Replacing residues in a nanobody against a DUF4783 domain

A phenylalanine lies on a strand of the target, just where the starting nanobody's CDR2 loop comes to rest. The target is a DUF4783 domain-containing protein from a Bacteroidia bacterium. None of these binders has been made or assayed, and every structure and outcome is a computed prediction.

Target sequence: MKHLSSFTKCSALFALLMLANLSFALAQPNAKVENAFAAGDAAELALLFNSTVEIRILDEENVYAKQQAAVVLDTFFRKYSPSSFSVQHRNNRDNNSFIIGTLQCQSDSFRVSIFLKDSNATQKITQISISKAANF

Starting nanobody: EVQLVESGGGLVQAGGSLGLSCSASGLTSSILEMGWYRQAPGKQREFVARIFDYFFRDYADTVKGRFTISRDNAKNTVYLQMNSLKPEDTAVYYCSSLDDEDNEYWGQGTLVTVSS

Co-folded model of the target and the binder:
Amino acid sequence: MKHLSSFTKCSALFALLMLANLSFALAQPNAKVENAFAAGDAAELALLFNSTVEIRILDEENVYAKQQAAVVLDTFFRKYSPSSFSVQHRNNRDNNSFIIGTLQCQSDSFRVSIFLKDSNATQKITQISISKAANF
Amino acid sequence: EVQLVESGGGLVQAGGSLGLSCSASGLTSSILEMGWYRQAPGKQREFVARIFDYFFRDYADTVKGRFTISRDNAKNTVYLQMNSLKPEDTAVYYCSSLDDEDNEYWGQGTLVTVSS
């Protein structure tokens, strides 16, 4: 039974390490943004919007108030029906952060770039770009 | 091997303008970002401007409204147009890039001197 006792100690340590990693993953900055894109949840994204957001979708770029930005993104999500979002790159620099990833939709794939800036101890989305994948 | 080469540095009077360029060569991966940093004597290197995806631009607050970053789609070249220059803009300006494998590249720098 010594091997079972050692195995139980190793299993407990592994479970503790897994719980620590899960807690770290759940607390990571911008996880809400990534999940909202994967789910096509414009309302969840809007909770993180700055008062104005610059949005570029394909070849159209405008600056929107928070509420209008949510409508613009919801329209895009309803048209293309996202299924997953795969992060290719994230970085924190100079009180800014950005996420670049591929949004897989039912019949299309898009490259998405998201910029966040620090505002009063929180990060707010200030810019979003959505373009066709793989051609840049 | 990847090389970034800056050009366009020089001496200019306060209130003047100067354009920098940076060309990337030897690329084996897609470039996600190109940008500019600067370092004044005795100071830490600081962010100036960057461009993503040909359209998405970010600027340091100290240069916003005076500097414009742009990119030539055909040449893997990034430009920094610097207007209304001030003596505090005096620094070595470094080009940087980030590829889609998270490799970061730096140029050797070009000196910009703004005289009062």
């Amino acid at each position: 039974m010594k091997h079972l006792s050692s195995f139980t100690k190793c299993s407990a340590l592994f479970a503790l390490l897994m719980l620590a990693n899960l807690s770290f993953a759940l607390a990571q900055p911008n996880a809400k943004v990534e999940n909202a894109f994967a789910a096509g949840d414009a309302a969840e994204l809007a909770l993180l919007f700055n008062s104005t957001v610059e949005i570029r979708i394909l070849d159209e770029e405008n600056v929107y108030a928070k509420q209008q930005a949510a409508v613009v993104l919801d329209t895009f999500f309803r048209k293309y029906s996202p299924s997953s979002f795969s992060v290719q790159h994230r970085n924190n620099r100079d009180n800014n952060s950005f996420i670049i990833g591929t949004l897989q939709c039912q019949s299309d794939s898009f490259r998405v770039s998201i910029f966040l800036k620090d505002s009063n101890a929180t990060q707010k989305i200030t810019q979003i770009s959505i373009s066709k994948a793989a051609n840049f | 091997e990847v090389q970034l080469v800056e050009s366009g540095g020089g001496l200019v009077q306060a209130g003047g303008s100067l354009g920098l360029s940076c060309s990337a060569s030897g690329l084996t991966s897609s470039i996600l970002e190109m940008g500019w940093y600067r370092q004044a004597p005795g100071k830490q290197r600081e962010f100036v401007a960057r461009i993503f995806d040909y359209f998405f631009r970010d600027y340091a607050d100290t240069v916003k409204g005076r500097f414009t970053i742009s990119r030539d789609n055909a040449k893997n070249t990034v430009y920094l147009q610097m207007n209304s220059l001030k003596p505090e803009d005096t620094a070595v300006y470094y080009c940087s890039s980030l590829d889609d494998e998270d490799n970061e590249y730096w140029g050797q720098g070009t000196l910009v001197t703004v005289s009062s």

Residues are numbered sequentially along each chain, without an antibody numbering scheme. That phenylalanine is the target's Phe115, and its company at the site includes Phe98, Ile100, His89, Arg93 and Arg111. Every replacement is in the binder, and each variant is compared with the reference, the best design so far.

1. What does L32I/F52Y do to the starting design? In CDR1, Leu32 rests on the target's His89 and Ile100, and in CDR2, Phe52 lies against its Phe98, Ile100 and Phe115. The variant ranks about level, so the reference stays. Ile32 adds Phe98 to its partners while Tyr52 keeps only Phe115, and the gain and loss may simply cancel.

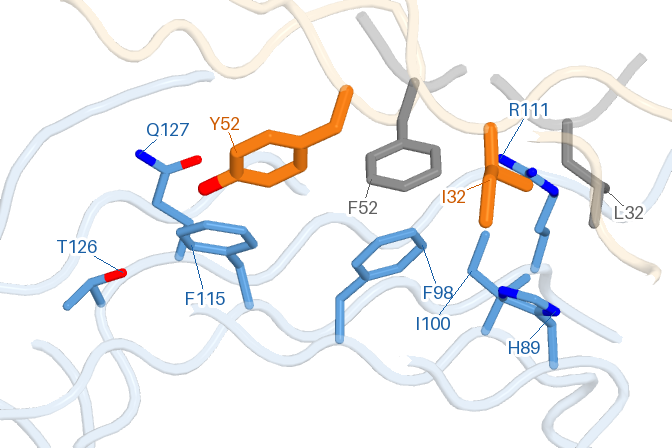
L32I/F52Y near the target's His89, Phe98, Ile100 and Phe115, with old side chains gray, new ones orange and target residues blue. Throughout, dashed lines are the polar contacts of just the one model drawn; the text counts only contacts that most of the models share.

2. How does CDR2 respond to F52I/D53E/Y54G? Phe52 covers the same hydrophobic patch, Asp53 forms a salt bridge with the target's Arg111, and Tyr54 has no lasting contact. Predicted affinity rises, and this becomes the reference. Ile52 retains only Phe115, but the longer Glu53 keeps the salt bridge while also lying against Ile100. Glycine may let the loop settle differently, though this variant cannot apportion credit among the replacements.

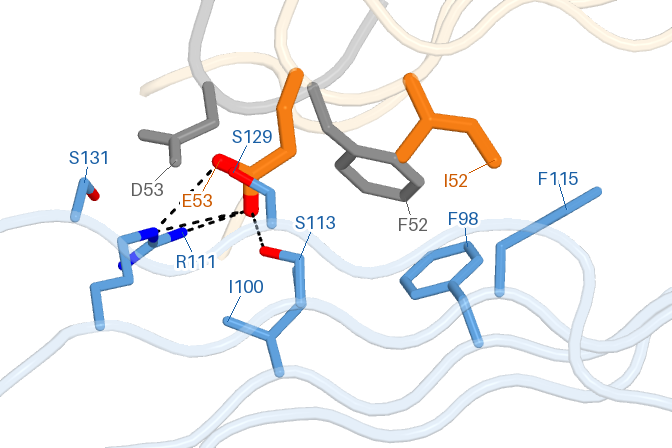
D53E and F52I beside the target's Phe98, Ile100, Arg111 and Phe115.

3. What follows from F55D, which trades a CDR2 ring resting on the target's Arg56 for a small acid? The change is predicted to strengthen binding and is carried forward. Asp55 sits near the target's Glu61, a like charge, so its own contacts do not explain the gain. Elsewhere, the binder's Ile31 and Met34 now meet the target's C-terminal Phe136, and Ile52 reaches Phe98. Removing the ring may let the binder seat itself more closely.

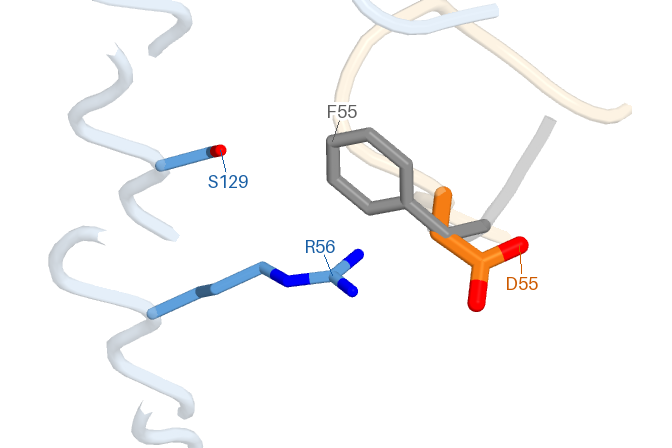
F55D with the target's Arg56 and Ser129.

4. What about G54Q next door, where Gly54 makes a backbone-to-backbone hydrogen bond with the target's Asn135? This variant ranks far worse and is dropped. No reliable binding pose emerges, so there are no new contacts to inspect. In the present loop, a side chain here could crowd the target's tail or disfavor a backbone shape that glycine adopts easily.

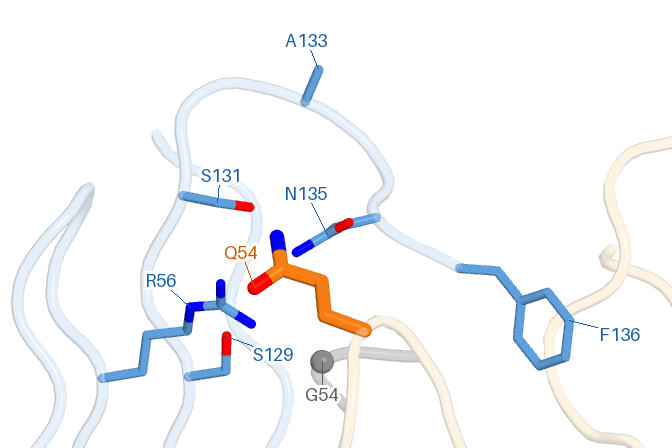
G54Q, laid onto the reference pose, near the target's Ser131, Asn135 and Phe136.

5. How much does the charge reversal E104R matter, given that Glu104 in CDR3 forms a salt bridge with the target's Arg93? Predicted affinity is essentially unchanged, and the reference stands. Arg104 finds no stable partner, and the binder's Glu33 also loses its bridge to Arg93. The binder's Phe47 and Arg50 lean on that arginine instead, and Arg50 hydrogen-bonds to Asn91, which may compensate.

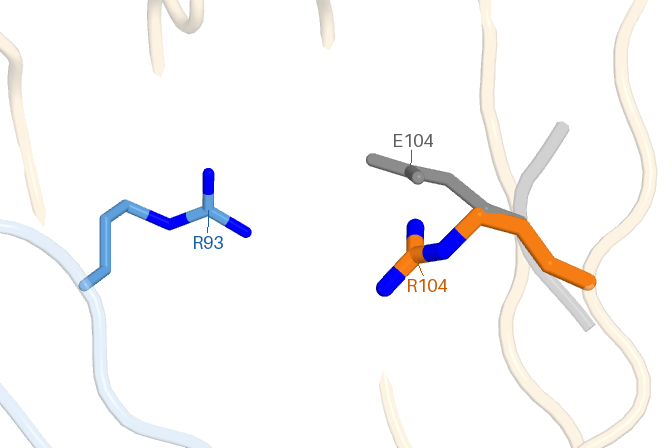
E104R and the target's Arg93.

6. What is the effect of E53D, the same charge on a shorter arm? Glu53 bridges to the target's Arg111 and lies along Ile100, Ala134 and Asn135. The replacement is predicted to weaken binding and is not kept. Asp53 holds on to Arg111 and Ile100 and hydrogen-bonds to Ser113, but no longer reaches Ala134 or Asn135. The binder's Asp100 also loses its bonds to His89 and Arg111. Length seems to count here as well as charge.

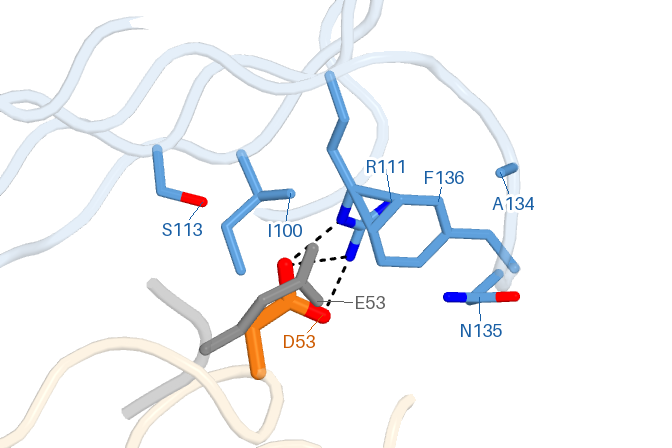
E53D among the target's Ile100, Arg111, Ser113, Ala134 and Asn135.

7. How does I31M fare, exchanging one hydrophobic side chain for another where Ile31 of CDR1 touches the target's Phe136? Predicted affinity falls, so isoleucine stays. Met31 makes no persistent contact, the binder's Met34 leaves Phe136 too, and Gly54 loses its backbone bond to Asn135. The stiffer, branched isoleucine probably helps hold the target's tail in place.

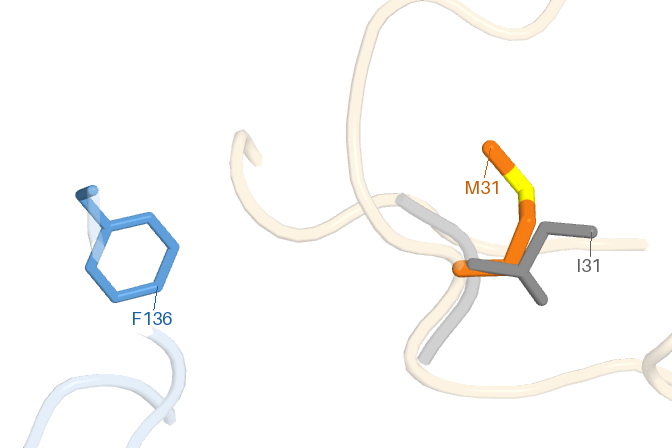
I31M and the target's Phe136.

8. What happens with L32V/E33M, just along CDR1? Leu32 touches the target's His89, and Glu33 forms a salt bridge with its Arg93. The pair is predicted to stabilize the complex greatly and becomes the new reference. Val32 contacts both His89 and Phe98, while Met33 only grazes Phe136. The binder's Arg50, now clear of the like-charged Arg93, hydrogen-bonds to Asn91 and the backbone of Asn96, and its Phe47 meets Asn95. A better fit to this target loop may outweigh the lost bridge, though neither replacement is tried alone.

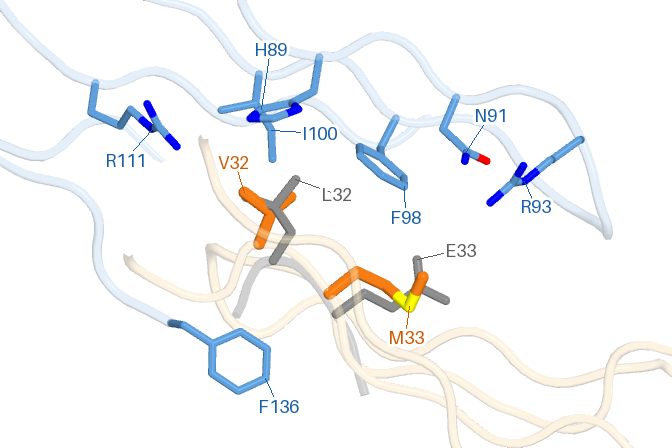
L32V/E33M with the target's His89, Arg93, Phe98 and Phe136.

9. Where does F56L/D58V/D99S leave the design? In CDR2, Phe56 spans the target's strands at Ser113 to Phe115 and Gln127 to Ser129, and Asp58 hydrogen-bonds to Asn95 and Asn96. Asp99 in CDR3 merely brushes His89. The variant is expected to be a much weaker binder and is set aside. Leu56 misses Ile128 and Ser129, Val58 keeps only Phe115, and Ser99 still brushes His89. The binder's Arg50 loses its bonds to Asn91 and Asn96, so reduced strand coverage and a loosened polar network could both contribute.

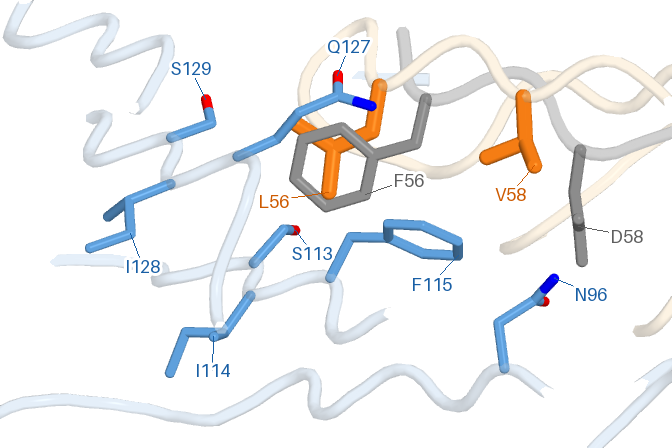
F56L and D58V near the target's Asn96, Phe115 and Gln127 to Ser129.

10. What of S30N/I31G/I51F? Ser30 in CDR1 lightly touches the target's Ala134, while Ile31 and CDR2's Ile51 both press on Phe136. Predicted affinity falls sharply, and the reference is retained. The binder shifts, none of the new residues holds a contact, and its Met34 leaves Phe136. Taking away one side chain and enlarging another plausibly spoils the nook for that ring.

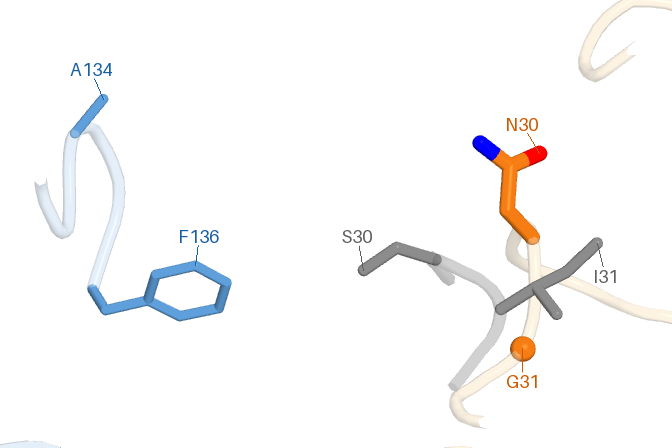
I31G and S30N beside the target's Ala134 and Phe136.

11. How do the size changes in I51V/F56W/D102F play out? Ile51 touches the target's Phe136, Phe56 spans the strands, and Asp102 in CDR3 skims His89. The combination ranks far worse and is discarded. Val51 keeps Phe136, and Phe102 gains the target's Gln88, His89 and Ile100. Trp56, however, leaves Ser113 and Ile114 for the target's Glu54 and Arg56, and the binder's Val32 loses His89 and Phe98. The added bulk may displace packing that fits better.

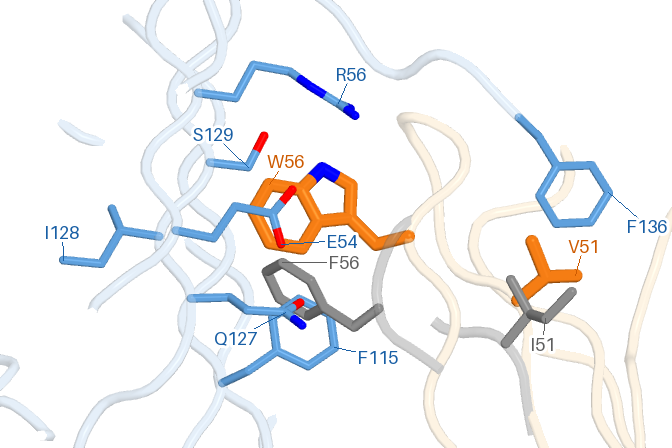
F56W and I51V with the target's Glu54, Arg56, Phe115 and Phe136.

12. What comes of S30D/G54I/F56I? Ser30 grazes the target's Ala134, Gly54 sits lightly by Ser113, Ser129 and Asn135, and Phe56 covers the strands. These replacements are predicted to destabilize the complex severely and are not adopted. Asp30 has no partner, Ile54 just reaches Phe136, and Ile56 loses Ile128. The pose moves, taking the binder's Ile31 and Met34 off Phe136. As with glutamine, a side chain at position 54 is a suspect, although it is not isolated here.

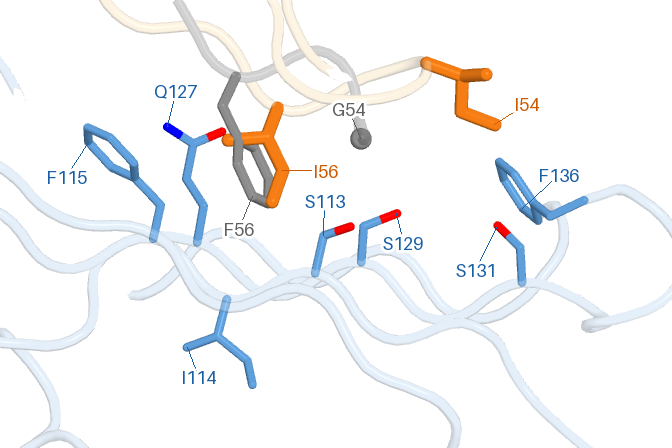
F56I and G54I near the target's Phe115, Gln127, Ser129 and Phe136.

13. What does I31M/R50D bring? Ile31 rests on the target's Phe136, and Arg50 in CDR2 lies against Phe98 while hydrogen-bonding to Asn91 and the Asn96 backbone. The variant is predicted to weaken binding markedly, so the reference holds. Met31 again finds no contact. Asp50 gains a salt bridge with Arg93 but gives up the arginine's partners, and the binder's Tyr37 loses Asp94. The new charge pair apparently cannot offset these losses, for which the methionine may share responsibility.

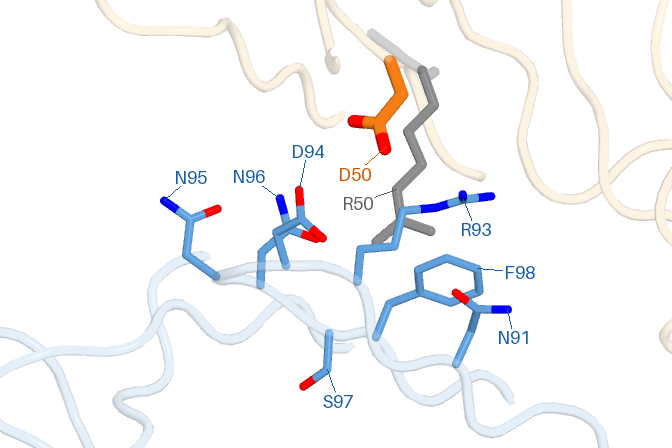
R50D with the target's Asn91, Arg93, Asn96 and Phe98.

14. How is I31Y/E53Q/F56Y received? Ile31 meets the target's Phe136, Glu53 pairs with Arg111, and Phe56 lies across Phe115 and its neighbors. It ranks far worse and goes no further. The prediction yields no trustworthy pose. Glutamine cannot form the salt bridge and either tyrosine could crowd its site, but these causes cannot be separated.

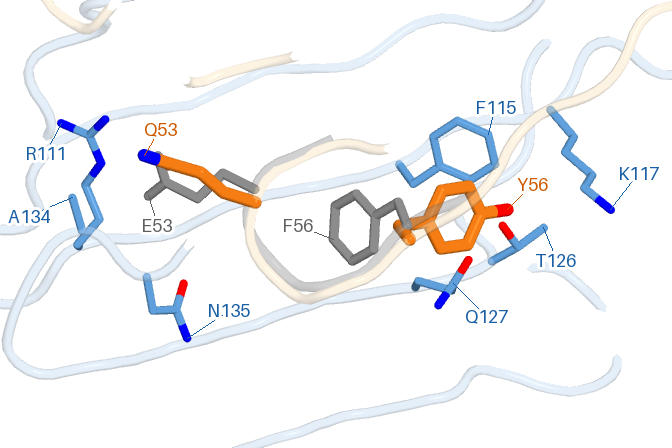
F56Y and E53Q, laid onto the reference pose, near the target's Arg111, Phe115 and Gln127.

15. And S30N/I52F/D55E, which restores the original ring at position 52? Ile52 contacts the target's Phe98 and Phe115, whereas Ser30 only skims Ala134, and Asp55 skims Arg56 and Gln127. A much weaker binder is expected, and the reference is kept. With no dependable pose, contacts offer no explanation. Phenylalanine is accommodated in the starting design, so any difficulty with it would have to depend on its altered surroundings.

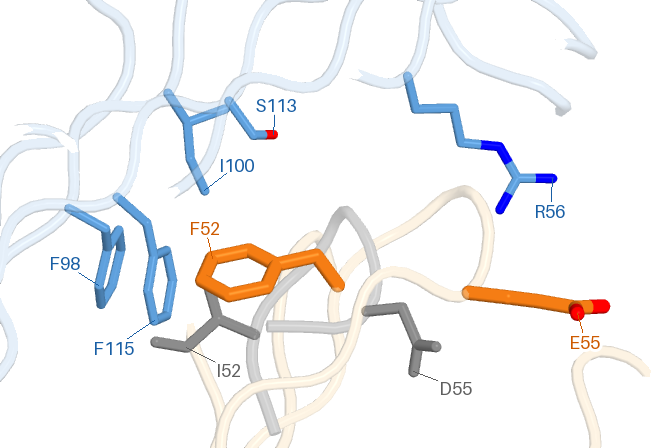
I52F and D55E with the target's Arg56, Phe98 and Phe115.

16. What does I31Y/E53I do, given that Ile31 touches the target's Phe136 and Glu53 bridges to Arg111 while reaching Ala134 and Asn135? Predicted affinity drops steeply, and the pair is rejected. Again the complex has no well-defined pose. Both original residues contact the target's tail, and replacing either alone already ranks worse, so disturbing them together may release it.

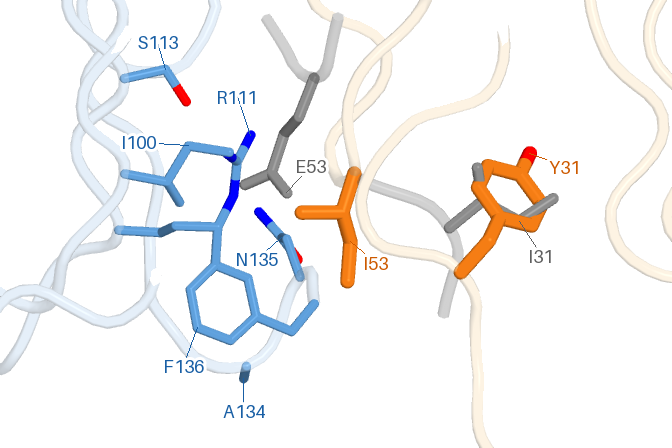
E53I/I31Y near the target's Arg111, Ala134, Asn135 and Phe136.

17. What difference does F56Y/D102N make? Phe56 covers the target's strands around Phe115 and Gln127, and Asp102 is at the fringe by His89. The variant is predicted to destabilize the complex substantially and is left behind. Asn102 hydrogen-bonds to His89 and the Gln88 backbone, but Tyr56 retains only Phe115 and Gln127, and the binder's Asp58 loses its bond to Asn95. The added hydroxyl may keep the ring from seating fully, though the asparagine cannot be excluded as a cause.

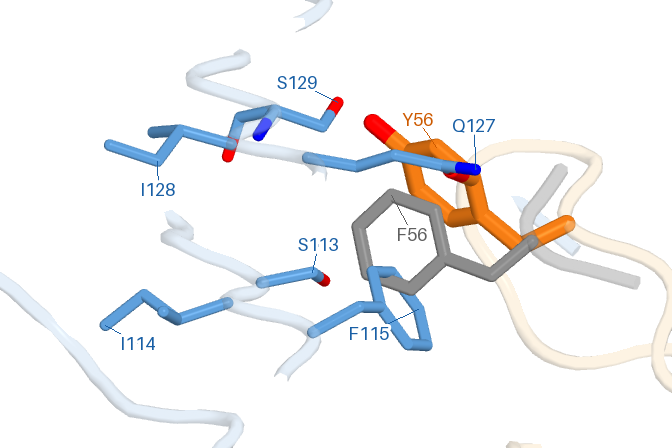
F56Y against the target's Ser113 to Phe115 and Gln127 to Ser129.

18. How does CDR3 take E101D/D102I, where both old residues make only glancing contact with the target's His89? It ranks about the same, leaving the reference in place. Asp101 has no regular partner, and Ile102 brushes Gln88 and His89. The binder's Leu98 gains His89, while its Asp100 loses a backbone bond there and Glu104 loses its bridge to Arg93. This edge of the interface appears fairly tolerant.

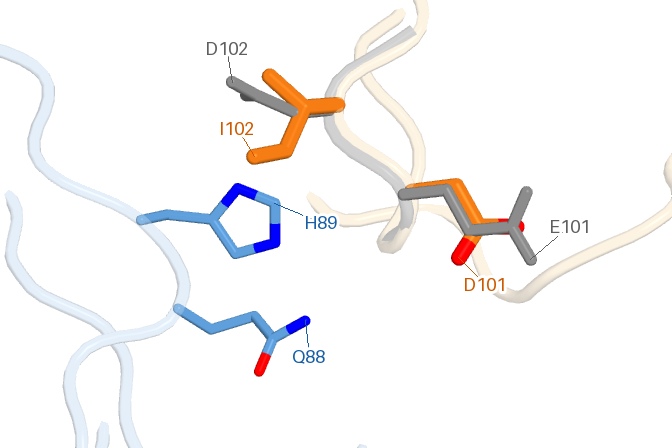
D102I/E101D beside the target's Gln88 and His89.

The best design overall is variant 8, which carries L32V/E33M/F52I/D53E/Y54G/F55D. It ranks far better than the start, and its interface is predicted with confidence.

Final nanobody: EVQLVESGGGLVQAGGSLGLSCSASGLTSSIVMMGWYRQAPGKQREFVARIIEGDFRDYADTVKGRFTISRDNAKNTVYLQMNSLKPEDTAVYYCSSLDDEDNEYWGQGTLVTVSS

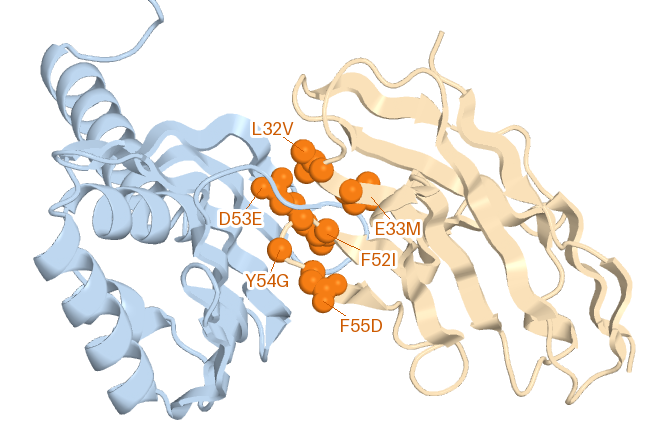
The whole final complex, with the target pale blue, the binder pale orange and side chains that differ from the start as orange spheres.

What does this target want from a binder? The predictions favor a hydrophobic nook for its terminal Phe136, built from the binder's Ile31, Met34 and Ile51 with help from Arg71 and Asn73. They favor compact aliphatic residues, Val32 and Ile52, against the target's Phe98, and a plain phenylalanine at binder position 56 across the strands bearing Phe115 and Gln127. Every variant that replaces this ring ranks far worse, though all carry other replacements too.

On the polar side, the predictions favor glutamate at binder position 53, long enough to engage both Arg111 and the tail, with the binder's Asp100 also pairing with Arg111 and bonding to His89. The binder's Tyr37, Arg50 and Asp58 supply hydrogen bonds along the target's Asn91 to Asn96 stretch. Glycine is preferred at position 54, and aspartate over phenylalanine at 55. Salt bridges to Arg93 appear dispensable, and binder positions 101, 102 and 104 allow some latitude. The changes to avoid, by these predictions, are adding a side chain at 54, shortening or neutralizing the acid at 53, and trading away the packing around Phe136 or Phe115 for new contacts at the rim.